Minibinder edits against a halobacterial output domain

The target was the halobacterial output domain-containing protein of Natrinema salaciae.

Target sequence: MAPIEGAQSRSATVVWERDITMPSRQAVYEPETDGTPVTAIVRVLKDATPTDSATLPPLFDSIDPEAVNALYSDDDRTEYPRLTFTHDRFLVTIDRTRRITVREIR

Starting binder sequence: EWRLISFLELELSPKLPKEKREAVKRLIKNLVKSVGSIEEEDLGKAAVIEEGNRRVEVYPKNKDYSKYTVRIYEKEQ

This is the structural model for those sequences.
């Protein structure tokens, strides 16, 4: 039995939000520069990673990169999904405008 | 006890194209495959799978796929 209702409020993301003062990095997916949405996610994760820290595990350990690209590559200007997922010590969000936010969780 | 080790949340628009629905299924199946396999048509209480020291919860189960949350837990030792 999962402690979904008893342990926390109805908001699933509250479990991972520790302190609003925690540092975050943010950028918008830029097709001409990044090529693909996954490349933009990697760029923001790299920016969020301290200079001499260990290399992050591959993104495909946490999420299917082809599926992410399928959800966000269409440039027809329709509203995009909002996706939040964990990768290593980070919480990654891609919002409905393809803005990527990376926040360290502890 | 169980410790949350992985999380995914996805919010969709009501008019999601069919091709993006397949991407949603791939995201969920890929995240869950570390514990076992799960099929959406088998999901009575099958949104909860335990195998070994891992537990996967898919919540809320939503027939129109407007919101989708996956939590993966590992048993503490």
């Amino acid at each position: 039995m999962a402690p979904i209702e008893g342990a926390q409020s109805r908001s699933a993301t509250v479990v991972w939000e520790r302190d609003i003062t925690m540092p975050s990095r943010q950028a918008v997916y830029e097709p001409e520069t990044d090529g693909t949405p996954v490349t933009a996610i990697v760029r923001v994760l790299k920016d969020a990673t301290p200079t001499d820290s260990a290399t992050l595990p591959p993104l495909f350990d946490s999420i299917d990169p082809e599926a992410v690209n399928a959800l966000y590559s269409d440039d027809d200007r329709t509203e995009y999904p909002r996706l939040t997922f964990t990768h290593d010590r980070f919480l990654v969000t891609i919002d409905r405008t393809r803005r990527i936010t990376v926040r360290e969780i502890r | 006890e169980w410790r949350l080790i992985s999380f995914l949340e996805l919010e969709l628009s009501p008019k999601l194209p069919k091709e993006k629905r397949e991407a949603v299924k791939r995201l969920i199946k890929n995240l869950v495959k570390s514990v076992g396999s799960i099929e959406e048509e088998d999901l009575g209480k099958a949104a909860v799978i335990e195998e070994g020291n891992r537990r996967v919860e898919v919540y809320p189960k939503n027939k129109d796929y407007s919101k989708y949350t996956v939590r993966i837990y590992e048993k503490e030792q």

All structures and binding effects described here were computed, and none was measured.

The first mutant was Leu31→Trp, in the binder's first helix, where leucine only grazed target Ser62. It was predicted to bind worse, and the starting sequence remained the working design. Tryptophan did rest against Ser62, but its large double ring may have fitted the site poorly.

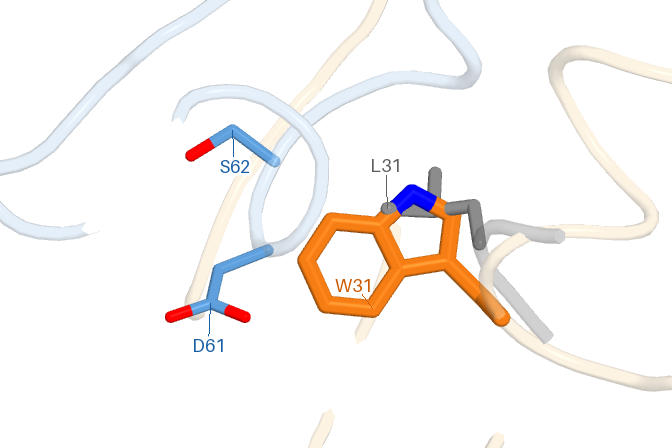
Leu31→Trp near target Asp61 and Ser62, with the old side chain gray, the new one orange and target residues blue. The close-ups each come from a single predicted structure, whose polar contacts are dashed; the description keeps to bonds found in a majority of the models.

Pro60→Val changed a residue in the binder's third strand that had no lasting contact with the target. The mutant ranked better and became the working design. Valine made no such contact either, so any benefit was probably indirect: it suits a strand and supplies the backbone NH that proline lacks.

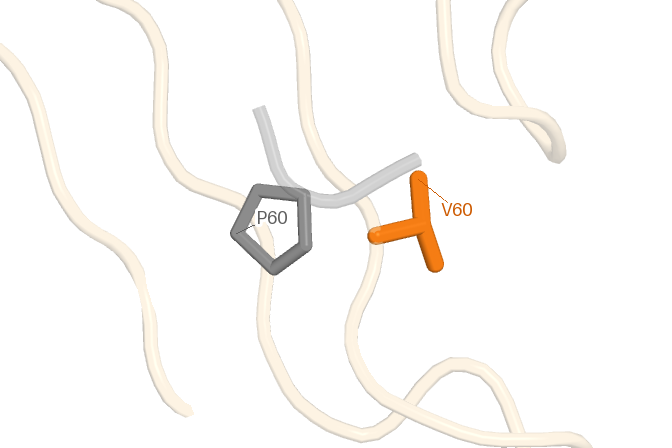
Pro60→Val, with no target residue near enough to show.

Phe7→Lys fell in the binder's first strand, where the phenylalanine ring lay against target Trp16 and the backbone hydrogen-bonded to target Thr86. The result was a predicted loss, and Phe7 stayed. Lysine preserved the bonds to Thr86 but lost the packing on Trp16, suggesting that this position needed a hydrophobic side chain as well as backbone pairing.

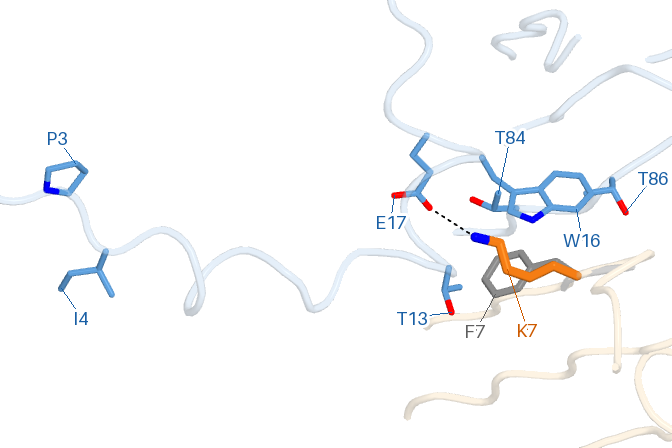
Phe7→Lys among target residues including Thr13, Trp16, Thr84 and Thr86.

Earlier in the same strand, Leu4→Glu replaced a side chain that rested on target Thr13 and Trp16. The modelled interface was about as good as before, and the edit was not kept. Glutamate only brushed Ala12, Thr13 and Trp16, while binder Arg71 came against Trp16. Leu4's packing was apparently dispensable, or was made up for nearby.

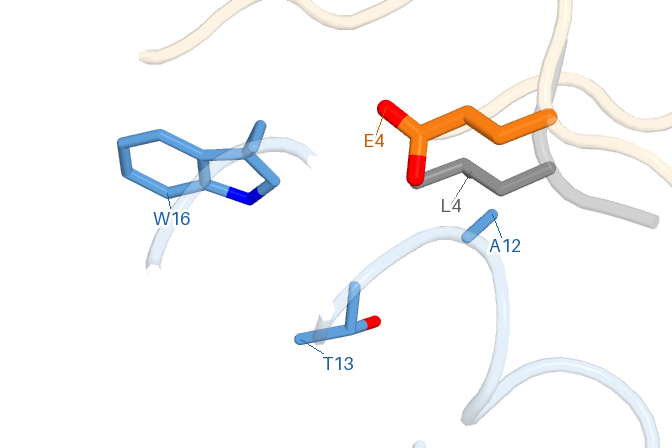
Leu4→Glu beside target Ala12, Thr13 and Trp16.

Leu10→Phe + Ser34→Gly combined an edit in the first strand, where leucine contacted target Leu83, with one at a loop position that had no regular target contact. The mutant was predicted to bind far worse and was dropped. It could not be placed reliably on the target. The ring may have crowded the site at Leu83, or glycine may have loosened the loop, but the effects could not be separated.

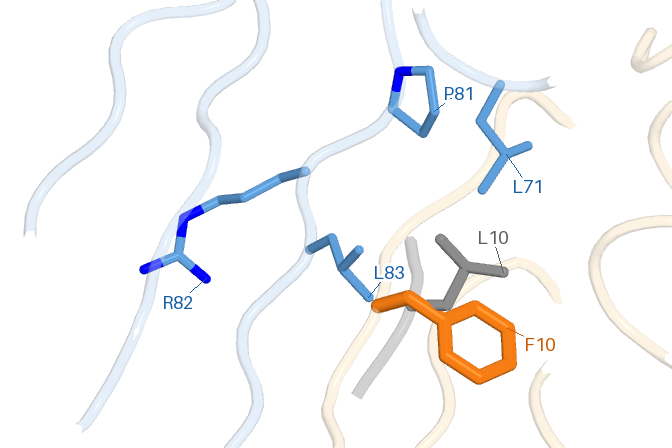
Leu10→Phe with target Leu71, Pro81, Arg82 and Leu83.

Val48→Ile added a carbon to a residue in the binder's second strand that did not consistently reach the target. Predicted binding was essentially unchanged, so valine stayed. Isoleucine also remained out of contact, and a swap between similar, strand-favoring side chains probably disturbed little.

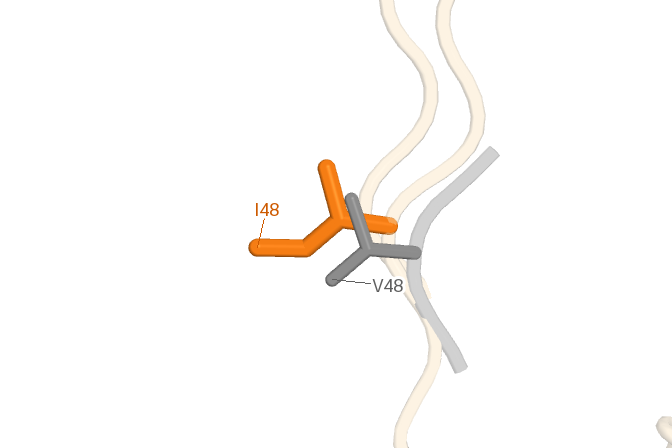
Val48→Ile, with no target residue within drawing range.

Phe7→Leu + Val70→Ile altered both the binder residue lying on target Trp16 and a fourth-strand residue with no persistent target contact. The pair ranked about level with the working design and was not adopted. Leu7 retained the packing on Trp16 and the bonds to Thr86, and Ile70 stayed clear of the target. Compared with the lysine mutant, this suggested that position 7 needed hydrophobicity more than an aromatic ring, although the second edit clouded the comparison.

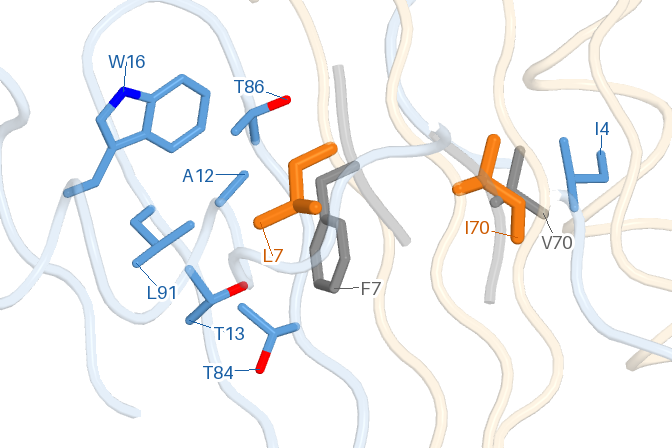
Phe7→Leu + Val70→Ile, with target residues including Trp16, Thr84, Thr86 and Leu91.

Leu10→Gln put a polar side chain of similar size in place of the leucine touching target Leu83. It brought a large predicted loss, and Leu10 was retained. Again no dependable binding pose emerged, this time from a single edit. Burying an amide against a nonpolar surface was probably costly. Together with the phenylalanine mutant, this pointed to a site that may be selective for both shape and hydrophobicity.

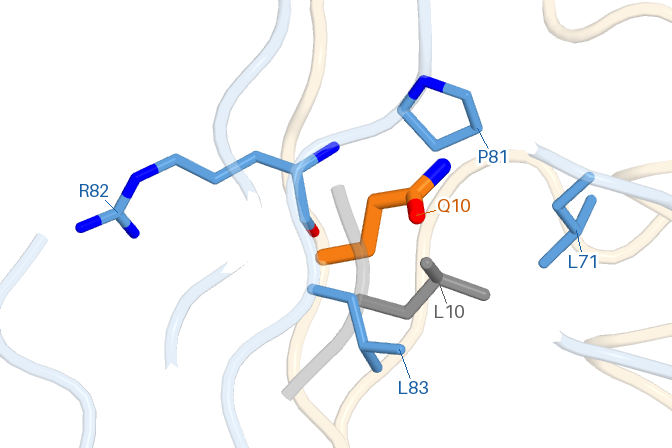
Leu10→Gln laid onto the earlier design's pose, near target Leu71, Pro81, Arg82 and Leu83.

Pro14→Arg lay in the loop after the binder's first strand, where proline made only glancing contact with target Glu79. The edit was predicted to stabilize the complex and joined the working design. The arginine's own surroundings did not explain this, since it sat near the like charge of target Arg77. Elsewhere, binder Leu12 gained packing on target Pro81, and binder Asn30 bonded to the backbone of target Phe60. Removing proline may have let the loop settle differently.

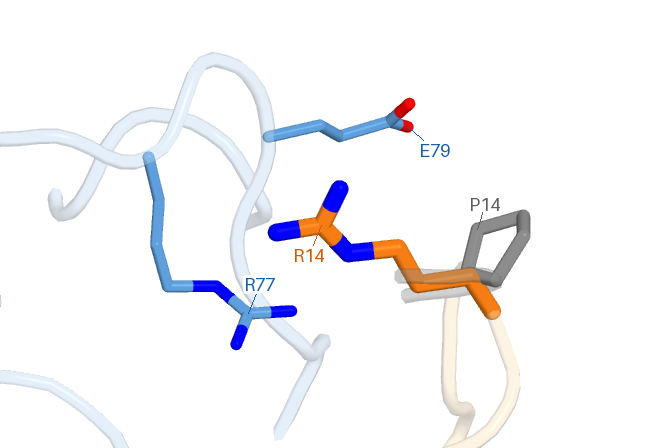
Pro14→Arg near target Arg77 and Glu79.

Arg14→His then replaced the positive charge next to target Arg77. There was no appreciable predicted gain or loss, and Arg14 stayed. Histidine hydrogen-bonded to Arg77, while binder Ser13 lost its contact with target Glu79. That two such different residues served equally fitted the idea that the earlier gain came from losing proline.

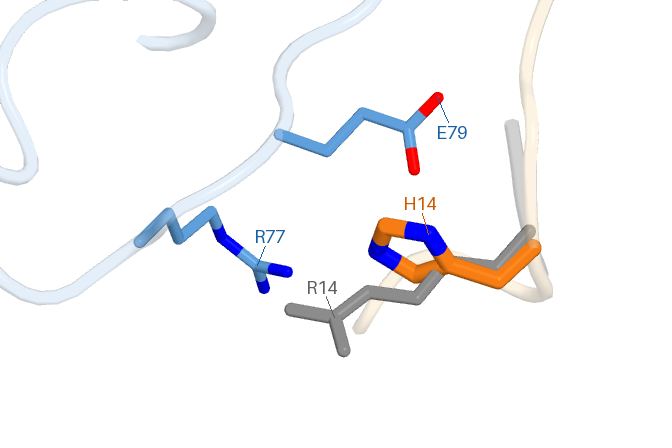
Arg14→His beside target Arg77 and Glu79.

Lys20→Met, in the first helix, removed a lysine that formed a salt bridge with target Asp74, bonded to the backbone of Ala70 and leaned on Leu71. The modelled interface deteriorated, so the lysine was kept. Methionine contacted target Leu71, Arg77 and Pro81 but made neither polar interaction. The added packing apparently could not replace a charged tip that served both a carboxylate and a backbone carbonyl.

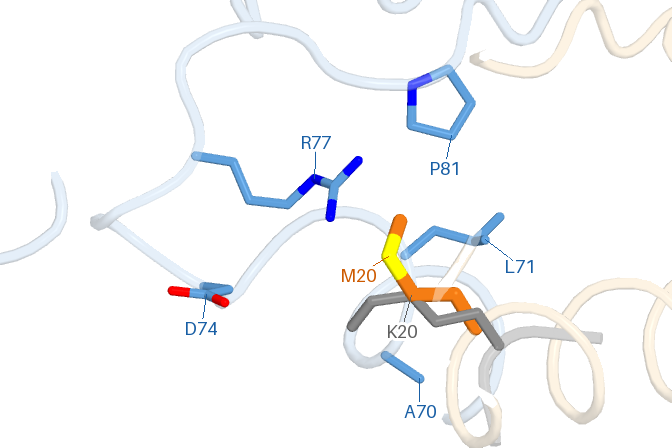
Lys20→Met with target Ala70, Leu71, Asp74, Arg77 and Pro81.

Further along that helix, Arg26→Val replaced a side chain that lay against target Asp64 and formed a salt bridge with it. This mutant ranked worse and was set aside. Valine scarcely reached Asp64, although binder Asn30 picked up a hydrogen bond to it. The acidic patch around target Asp64 and Glu66 probably favored a long, positively charged partner.

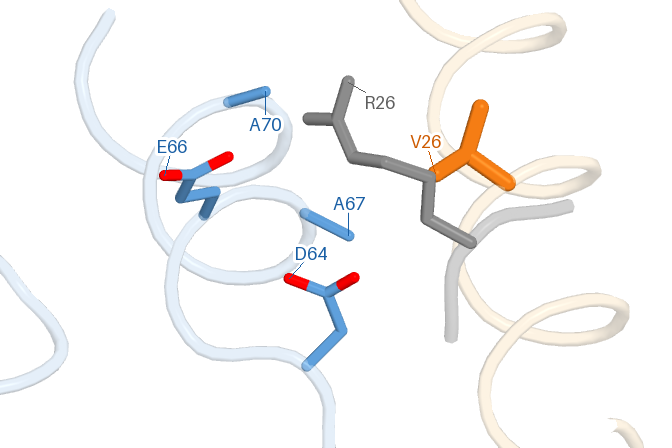
Arg26→Val facing target Asp64, Glu66, Ala67 and Ala70.

Leu31→Tyr returned to the helix position that just skimmed target Ser62. The mutant was predicted to bind better and became the working design. Tyrosine lay against target Ser62 and Phe85 and hydrogen-bonded to both the backbone and the side chain of Thr86. Binder Phe7 also gained packing on Thr86 and Leu91. A single ring tipped with a hydroxyl seemed to reach polar partners that leucine and tryptophan had not, though tryptophan had been tried in an earlier background.

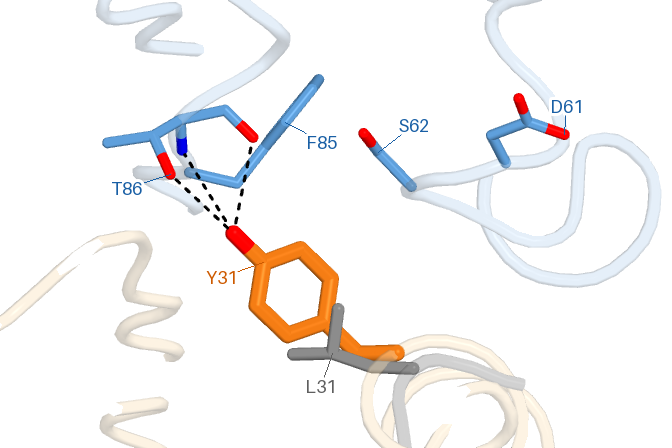
Leu31→Tyr with target Asp61, Ser62, Phe85 and Thr86.

Asp42→Met changed a binder loop residue that touched target Met1. It was predicted to destabilize the complex and was not carried forward. Methionine found no stable target contact, and binder Leu12 lost its packing on target Pro81. Aspartate may have suited an exposed loop better, but the contacts gave no firm explanation.

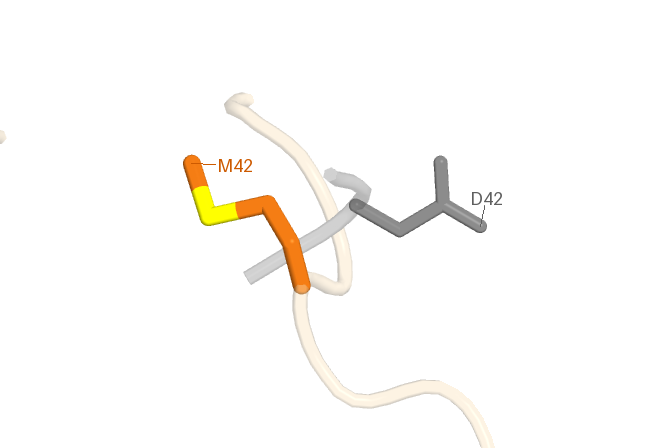
Asp42→Met, with the old binder laid onto the new pose and no target residue close enough to draw.

Ser6→Ile + Ala46→Val changed a first-strand serine that lightly touched target Trp16 and Thr86, and a loop alanine that contacted target Ile4. The modelled interface improved, and both edits entered the working design. The binder moved on the target: Ile6 settled against Ile63, while Val46 had no lasting contact. The strand pairing slipped by two residues, so that binder Ile5 took over the backbone bond with target Thr86 and binder Phe7 paired with Thr84. Binder Leu8 also reached target Pro81. The new hydrophobic contact may have favored this alignment, though this mutant alone could not apportion the credit.

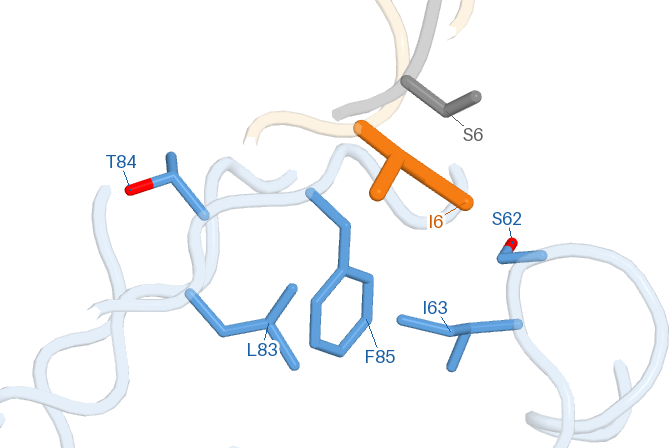
Ser6→Ile, with the old binder laid onto the new pose, near target Ser62, Ile63, Leu83, Thr84 and Phe85.

Ile6→Asn put a polar residue in place of the isoleucine resting on target Ile63. The outcome was a predicted loss, and Ile6 stayed. Asparagine made only slight contact with target Trp16 and Thr86, as serine had, and the strand slid back so that Phe7 again paired with Thr86. Because Val46 was still present, this suggested that the hydrophobic side chain at position 6 was what held the new alignment.

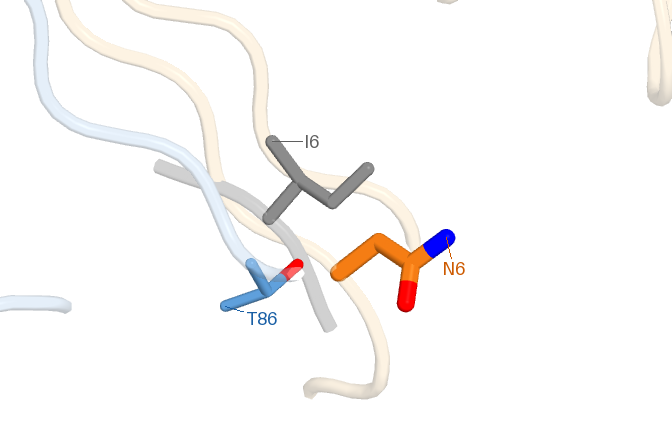
Ile6→Asn near target Thr86, with the old binder laid onto the new pose.

The best design overall carried Ser6→Ile + Pro14→Arg + Leu31→Tyr + Ala46→Val + Pro60→Val. It was predicted to bind far better than the starting design, and its interface was modelled with confidence.

Final binder sequence: EWRLIIFLELELSRKLPKEKREAVKRLIKNYVKSVGSIEEEDLGKVAVIEEGNRRVEVYVKNKDYSKYTVRIYEKEQ

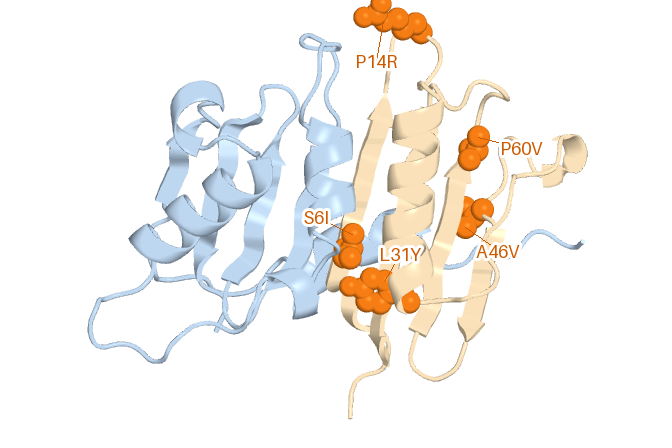
The final complex, with the target pale blue, the binder pale orange and the side chains that differ from the start shown as orange spheres.

Taken together, the predictions favored a binder strand that paired its backbone with the target's, through Ile5, Phe7 and Glu9 opposite target Thr86, Thr84 and Arg82. That strand needed hydrophobic side chains: isoleucine at position 6 against target Ile63, phenylalanine or possibly leucine at 7 against Trp16, and leucine at 10. In the final pose, binder Leu8 covered target Leu83 and shared Pro81 with Leu10.

From the binder's helix, the predictions favored long, positive side chains at positions 20 and 26, facing target Asp74 and Asp64, while Ala23 and Leu27 covered target Leu71, Ala67 and Ile63. Tyrosine was preferred at 31, although its bonds to Thr86 were absent from the final pose, where it bonded to the backbone of target Ser62. Valine at 60 and arginine or histidine at 14 did better than proline, probably through the binder's own conformation. The changes to avoid, as modelled, were polar or charged residues at 6, 7 and 10, nonpolar replacements for Lys20, Arg26 and Asp42, tryptophan at 31 and possibly a bulky ring at 10.